Interviewer: A lone tryptophan sits among the helices of our target, a YtzH-like family protein from Bacillaceae. The target's sequence is: MDRTFLIYELKKLLKEQKEGKNGTSIYFKKMSDIVKTLRTGTINDNFKGTLQEIHIYVNDGQFHPNPYSHISHHKLNISRWVEELEMLESGGGAVTIDYDDRKGREI

The starting design, a minibinder of 83 residues, is: SAAEERELRRKRRELERLLRRVERILAARERAGRFTGVDKSYLRRVKRARRILDNGRRAGFTPEELIAQFSLGIAPAKIFLAQ

This is the structural model for those sequences.
Amino acid sequence: MDRTFLIYELKKLLKEQKEGKNGTSIYFKKMSDIVKTLRTGTINDNFKGTLQEIHIYVNDGQFHPNPYSHISHHKLNISRWVEELEMLESGGGAVTIDYDDRKGREI
Amino acid sequence: SAAEERELRRKRRELERLLRRVERILAARERAGRFTGVDKSYLRRVKRARRILDNGRRAGFTPEELIAQFSLGIAPAKIFLAQ
């Protein structure tokens, strides 16, 4: 399966979760399979941490007794991951977000 | 809830312990001039985790959100330290 399609699909599924959709174990498993495939392929080193974090999130979500609560508690992370995946989609270079300038609930 | 607050305190202590170790290693590598691109990536994530650890309650994170953030910090820290 095409790497570009997998990145697009992962981003789409994360966006849909923010909208209150796809919070079931079957969708978390689908996302986990996508992330696993991306992590075993060639990916820009600057995004390996992004994929590691998403992988942890979706594996936890797959077996979570209340998956919609899991989504809710990670909404800020999901927003950040979507942003980082958009950079990866664009063929972007280093995603060096200056987290020293982030304040309050910005993450 | 009281159960959530107890879980939050446990997660806070575990994350703080792991971050101290990761921070020490990264600082030593930086002082020795042996700081890699992988180390730089871990440093960015460690700084985010530390900020949330120290300031998340004041910034308006709920206990449930903090538990989620701390759990997300714990696993990568363990992976870094196992290497």

What kind of evidence do we have?

Designer: Every structure and outcome here is computed, and none is measured.

Interviewer: Each round mutates the incumbent, the best design so far. The first mutation is E65Q, where the binder's Glu65, in its third helix, forms a salt bridge with target Arg105. What happens?

Designer: The variant is predicted to bind far more weakly, with no reliable placement on the target. Glutamine keeps the size but drops the charge, so the starting design may depend on that ion pair.

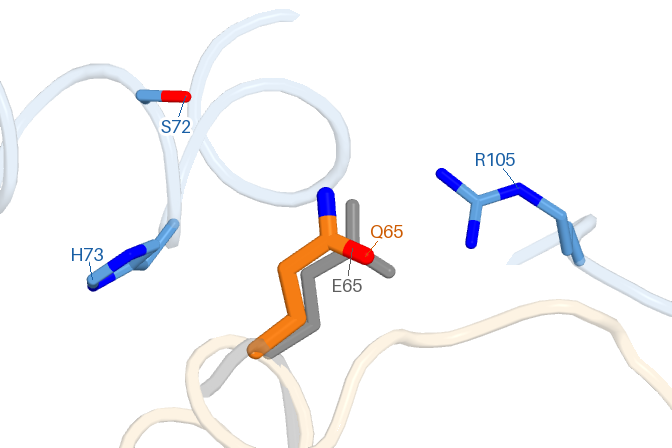
E65Q, overlaid on the earlier design's pose, has the old side chain in gray, the new in orange, and target Ser72, His73 and Arg105 in blue. Throughout, dashed lines are the polar contacts of just the one model drawn; the text goes by what most predictions agree on, which may be fewer bonds.

Interviewer: What about G60Y? This binder loop glycine hydrogen bonds through its backbone to target Arg105.

Designer: It comes out far behind in the prediction, and its pose is uncertain. The loop may need glycine's backbone freedom, or lack room for a ring.

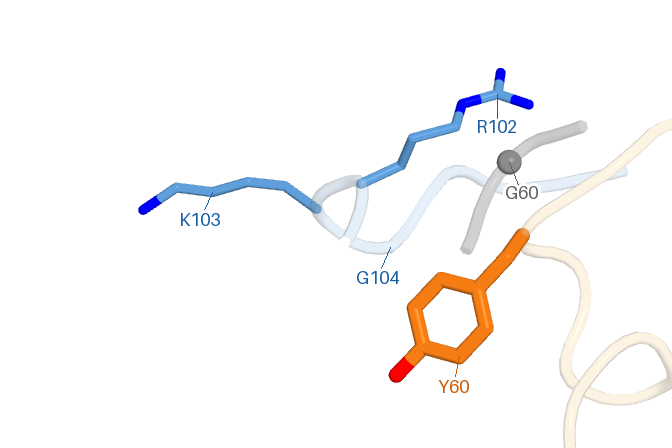
G60Y is shown with target Arg102, Lys103 and Gly104.

Interviewer: E64H changes a third-helix glutamate that rests against target His73. How does it fare?

Designer: It is expected to hurt badly. No dependable complex emerges, so I can only suggest that an acid suits His73 better than another histidine does.

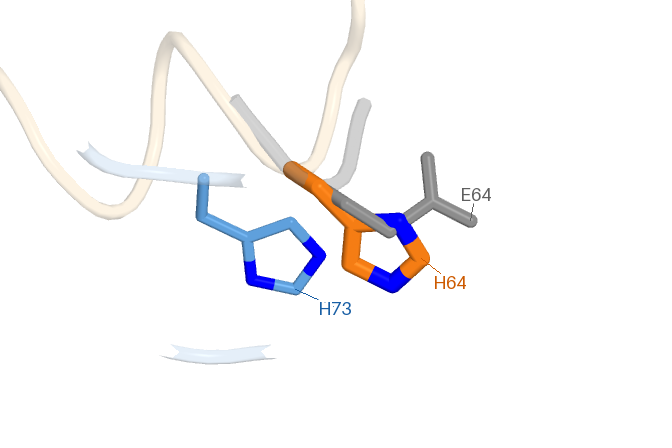
E64H is shown beside target His73.

Interviewer: In the binder's second helix, Lys47 makes a salt bridge with target Asp100. What does K47L do?

Designer: It is computed to be strongly unfavorable, again without a trustworthy pose. Leucine cannot pair with aspartate, which probably accounts for the loss.

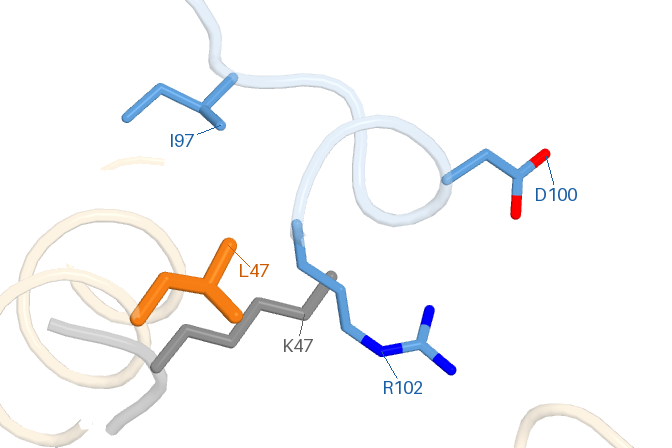
K47L appears with target Ile97, Asp100 and Arg102.

Interviewer: On the same helix, Arg45 lies against target Gly49 and Glu53 and hydrogen bonds to Gln52. And R45L?

Designer: That variant is predicted to bind more weakly, so the start remains the incumbent. Leucine still touches Glu53 but loses the bond to Gln52. Binder Tyr42 picks up that partner, and binder Arg48 bonds to the backbone of target Ile107, yet these apparently cannot replace a polar group at position 45.

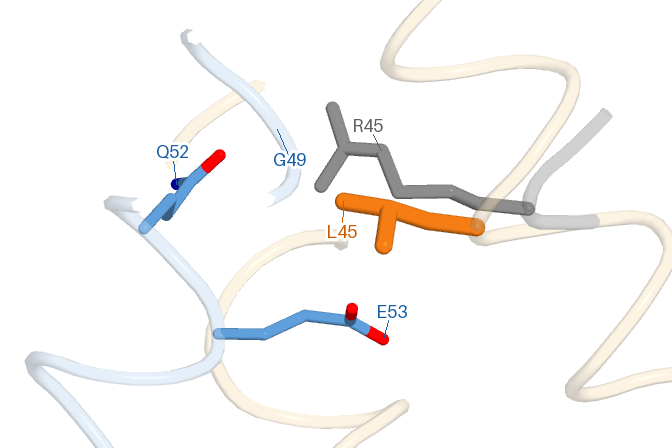
R45L is drawn with target Gly49, Gln52 and Glu53.

Interviewer: Q69N shortens a third-helix glutamine that hydrogen bonds to target Asn77. Does one methylene matter?

Designer: The variant is predicted to bind more tightly and becomes the incumbent. Asn69 keeps the bond to Asn77. Elsewhere, binder Pro76 gains contact with target Gln52, and binder Arg51 trades hydrogen bonds to the target backbone at Gly104 and Glu106 for one at Tyr99. The shorter amide may let the binder settle differently while holding the same partner.

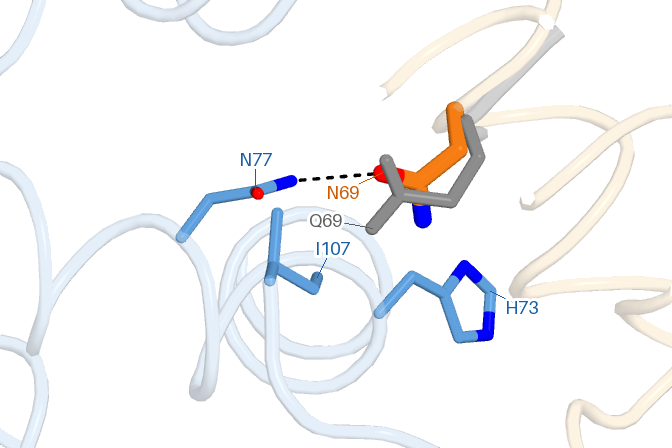
Q69N is shown with target His73, Asn77 and Ile107.

Interviewer: Next door, binder Ala68 now sits against target His74. What comes of A68S?

Designer: It is predicted to be harmful. Serine touches both His73 and His74 of the target, and binder Asn69 gains a bond to the His73 backbone, so the contacts don't explain the loss. Perhaps taking a hydroxyl out of water costs more than it returns.

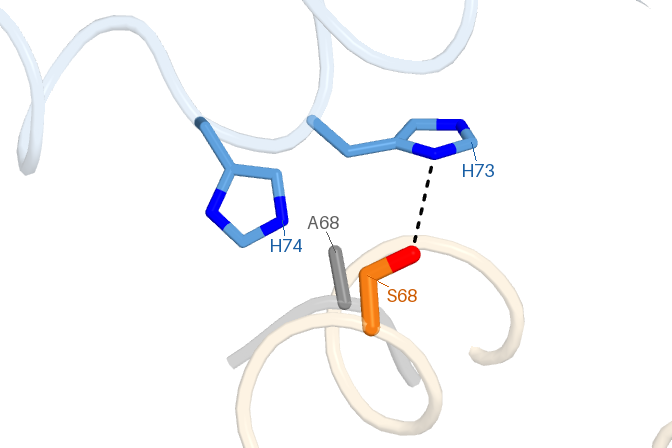
A68S appears beside target His73 and His74.

Interviewer: In this incumbent, binder Arg45 keeps its earlier contacts and also forms a salt bridge with target Glu53. What about R45P?

Designer: It is expected to hurt a great deal. Proline only grazes Glu53, and binder Ala59 leaves target Gly104, although binder Arg44 gains a salt bridge with target Glu84. Proline removes this position's polar bonds and, lacking a backbone NH, probably strains the helix too.

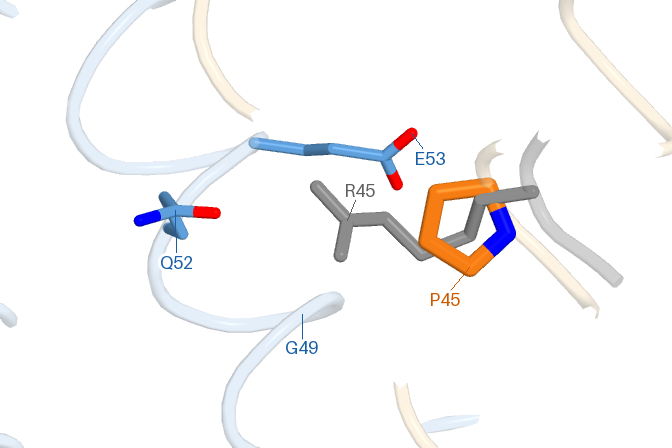
R45P is shown with target Gly49, Gln52 and Glu53.

Interviewer: P76M replaces a third-helix proline that touches target Gln52 and Ile56. Where does that land?

Designer: It comes out ahead in the prediction, making Q69N+P76M the incumbent. Methionine keeps both contacts and reaches target Glu53. Binder Ser41 now bonds to the backbone of target Gly49, binder Arg48 bonds to target Asn77, and binder Ile79 meets Gln52, while binder Arg45 leaves Gly49. Fuller packing, a more regular helix, or both could be responsible.

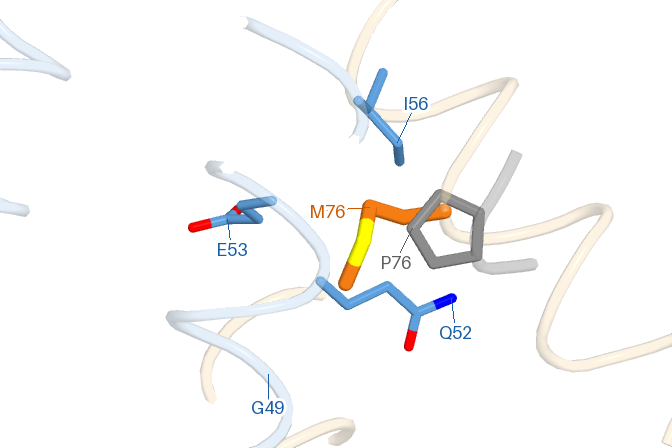
P76M is drawn with target Gly49, Gln52, Glu53 and Ile56.

Interviewer: Binder Leu72, on that same helix, nestles among target Glu53, Ile56, His74 and the tryptophan, Trp81. How does L72I do?

Designer: It is computed to be unfavorable. Isoleucine keeps the other neighbors but loses Ile56. It branches closer to the backbone, which likely fits this hollow less well despite similar hydrophobicity.

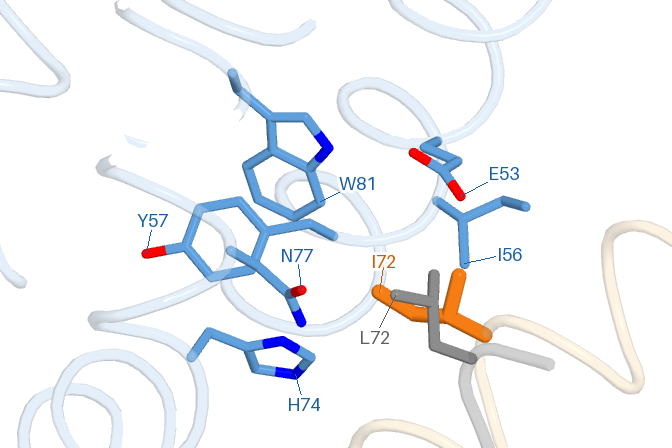
L72I is shown among target Glu53, Ile56, Tyr57, His74, Asn77 and Trp81.

Interviewer: And L72Q, replacing the same leucine in the same surroundings?

Designer: That variant is predicted to bind much more weakly, and it has no convincing docked arrangement. A polar amide is probably a poor match for the nonpolar surfaces of target Ile56 and Trp81.

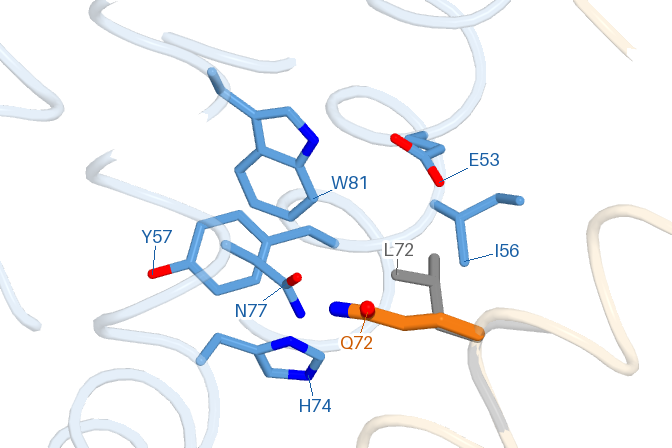
L72Q is overlaid on the earlier design's pose, with target Glu53, Ile56, His74 and Trp81 among the residues drawn.

Interviewer: Binder Arg45 now bonds to target Thr50 and pairs with Glu53 and Glu84, close to the positive charge of target Arg80. What does R45Q do?

Designer: It comes out about level in the prediction, so the incumbent stays. Glutamine touches target Gly49 and hydrogen bonds to Glu53, while binder Arg44 gains contacts with target Thr50, Val95 and Tyr99. Taken with leucine and proline, this suggests that hydrogen bonding matters more here than charge.

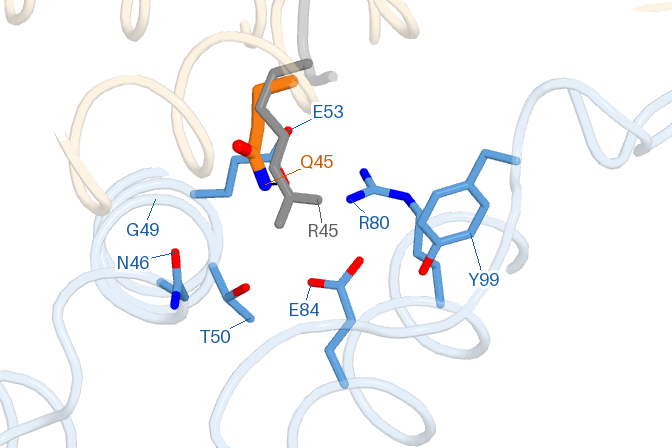
R45Q appears with target residues including Gly49, Thr50, Glu53, Arg80 and Glu84.

Interviewer: M76F puts a ring where the binder's methionine covers target Gln52, Glu53 and Ile56. What follows?

Designer: Predicted binding is essentially unchanged, and methionine stays. Phenylalanine keeps those contacts and adds target Gly49, as do binder Tyr42 and Arg45. Either large nonpolar side chain seems to cover this patch adequately.

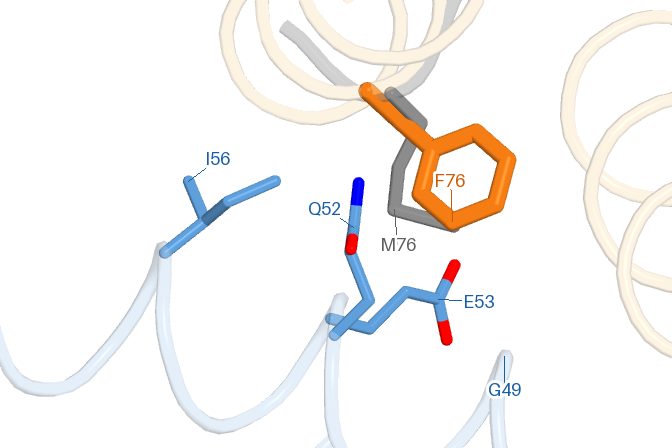
M76F is shown with target Gly49, Gln52, Glu53 and Ile56.

Interviewer: Binder Arg48, in the second helix, bonds to target Asn77 and the Ile107 backbone, and leans on Ile107 and the like-charged Arg80. What about R48Q?

Designer: It is predicted to be harmless, but without a gain it isn't kept. Glutamine gives up Asn77 and Ile107 and hydrogen bonds to Arg80, while the binder's third helix gains contacts with target His73 and Gly49. Relief from charge repulsion may offset the lost bonds.

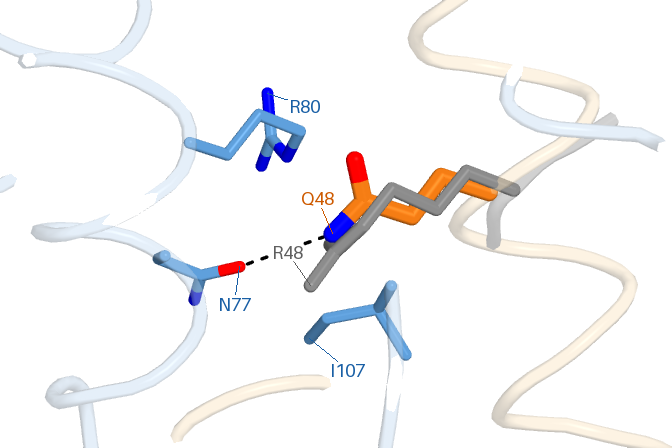
R48Q is drawn with target Asn77, Arg80 and Ile107.

Interviewer: I79G removes a third-helix side chain lying against target Gln52 and Ile56. What is the effect?

Designer: It is computed to be roughly neutral. Glycine hardly reaches Gln52, so the isoleucine's packing probably contributes little.

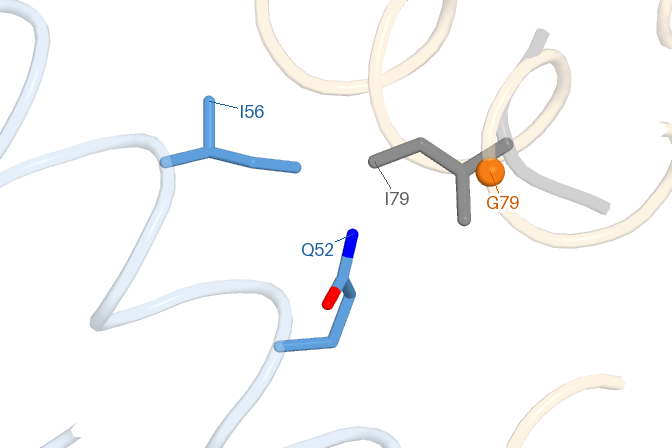
I79G appears with target Gln52 and Ile56.

Interviewer: Binder Val38, in the second helix, touches target Asp45. How does V38H compare?

Designer: The prediction puts it about even with the incumbent. Histidine still touches Asp45, though binder Ser41 and Arg44 lose bonds to the target backbone at Gly49 and Asn46, respectively. This edge of the interface seems tolerant.

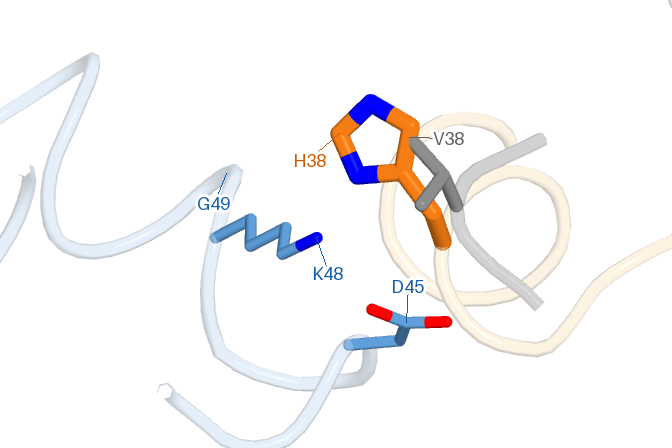
V38H is shown with target Asp45, Lys48 and Gly49.

Interviewer: Y42F takes the hydroxyl from binder Tyr42, which hydrogen bonds to target Gln52. What happens?

Designer: It is expected neither to help nor to hurt. Phenylalanine just brushes Gln52, and binder Arg44 loses its bond to the backbone of target Asn46. Water may substitute for such bonds at little cost.

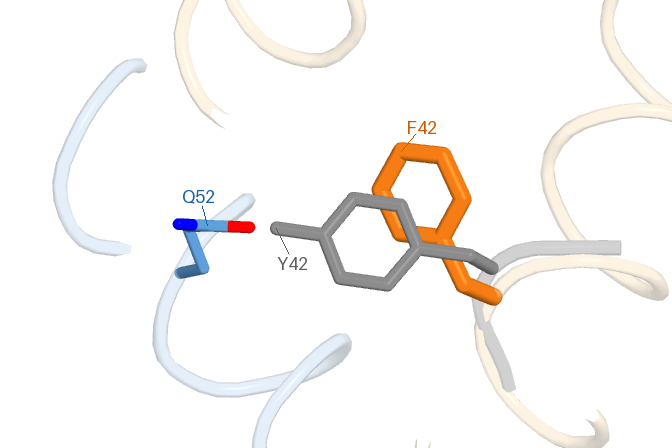
Y42F is drawn beside target Gln52.

Interviewer: And I79L, reshaping the binder's isoleucine against target Gln52 and Ile56?

Designer: Computed binding stays about the same. Leucine keeps both contacts, and alongside the glycine result, that suggests an undemanding position.

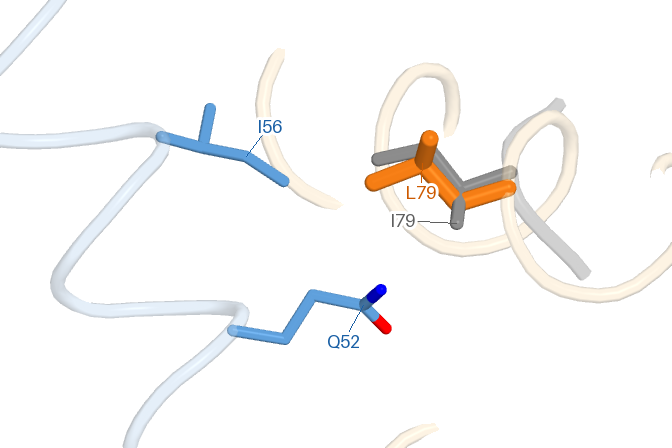
I79L is shown with target Gln52 and Ile56.

Interviewer: Which design is best overall?

Designer: Q69N+P76M, which is predicted to bind far more tightly than the start and has a confidently modelled interface. Its sequence is: SAAEERELRRKRRELERLLRRVERILAARERAGRFTGVDKSYLRRVKRARRILDNGRRAGFTPEELIANFSLGIAMAKIFLAQ

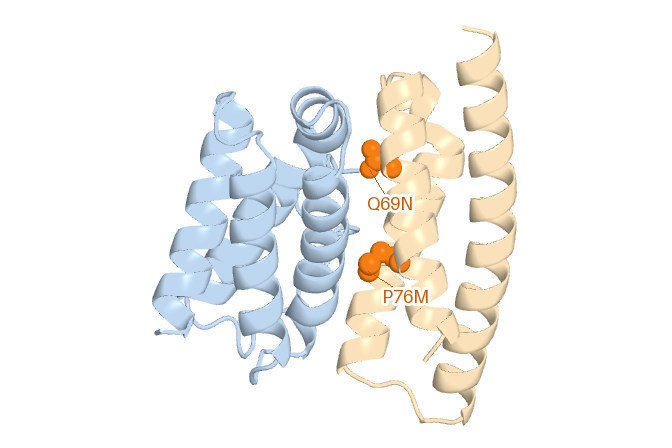
The whole final complex has the target in pale blue, the binder in pale orange, and the side chains changed by Q69N+P76M as orange spheres.

Interviewer: So what does this target want from a binder?

Designer: The predictions favor leucine at binder position 72, against target Ile56 and Trp81, and a large nonpolar residue, methionine or phenylalanine, at 76. They prefer asparagine at 69 for the bond to target Asn77, alanine over serine at 68, and a hydrogen-bonding arginine or glutamine at 45, facing target Glu53.

They also favor keeping binder Lys47, Gly60, Glu64 and Glu65, though each rests on a single substitution in the starting design, and Glu65 ends up against target His73 instead of Arg105. Binder positions 38, 42, 48 and 79 tolerate the changes tried. What the predictions discourage is isoleucine or glutamine at 72, leucine or proline at 45, a bulky ring at 60, and removing the charges at 47, 64 and 65.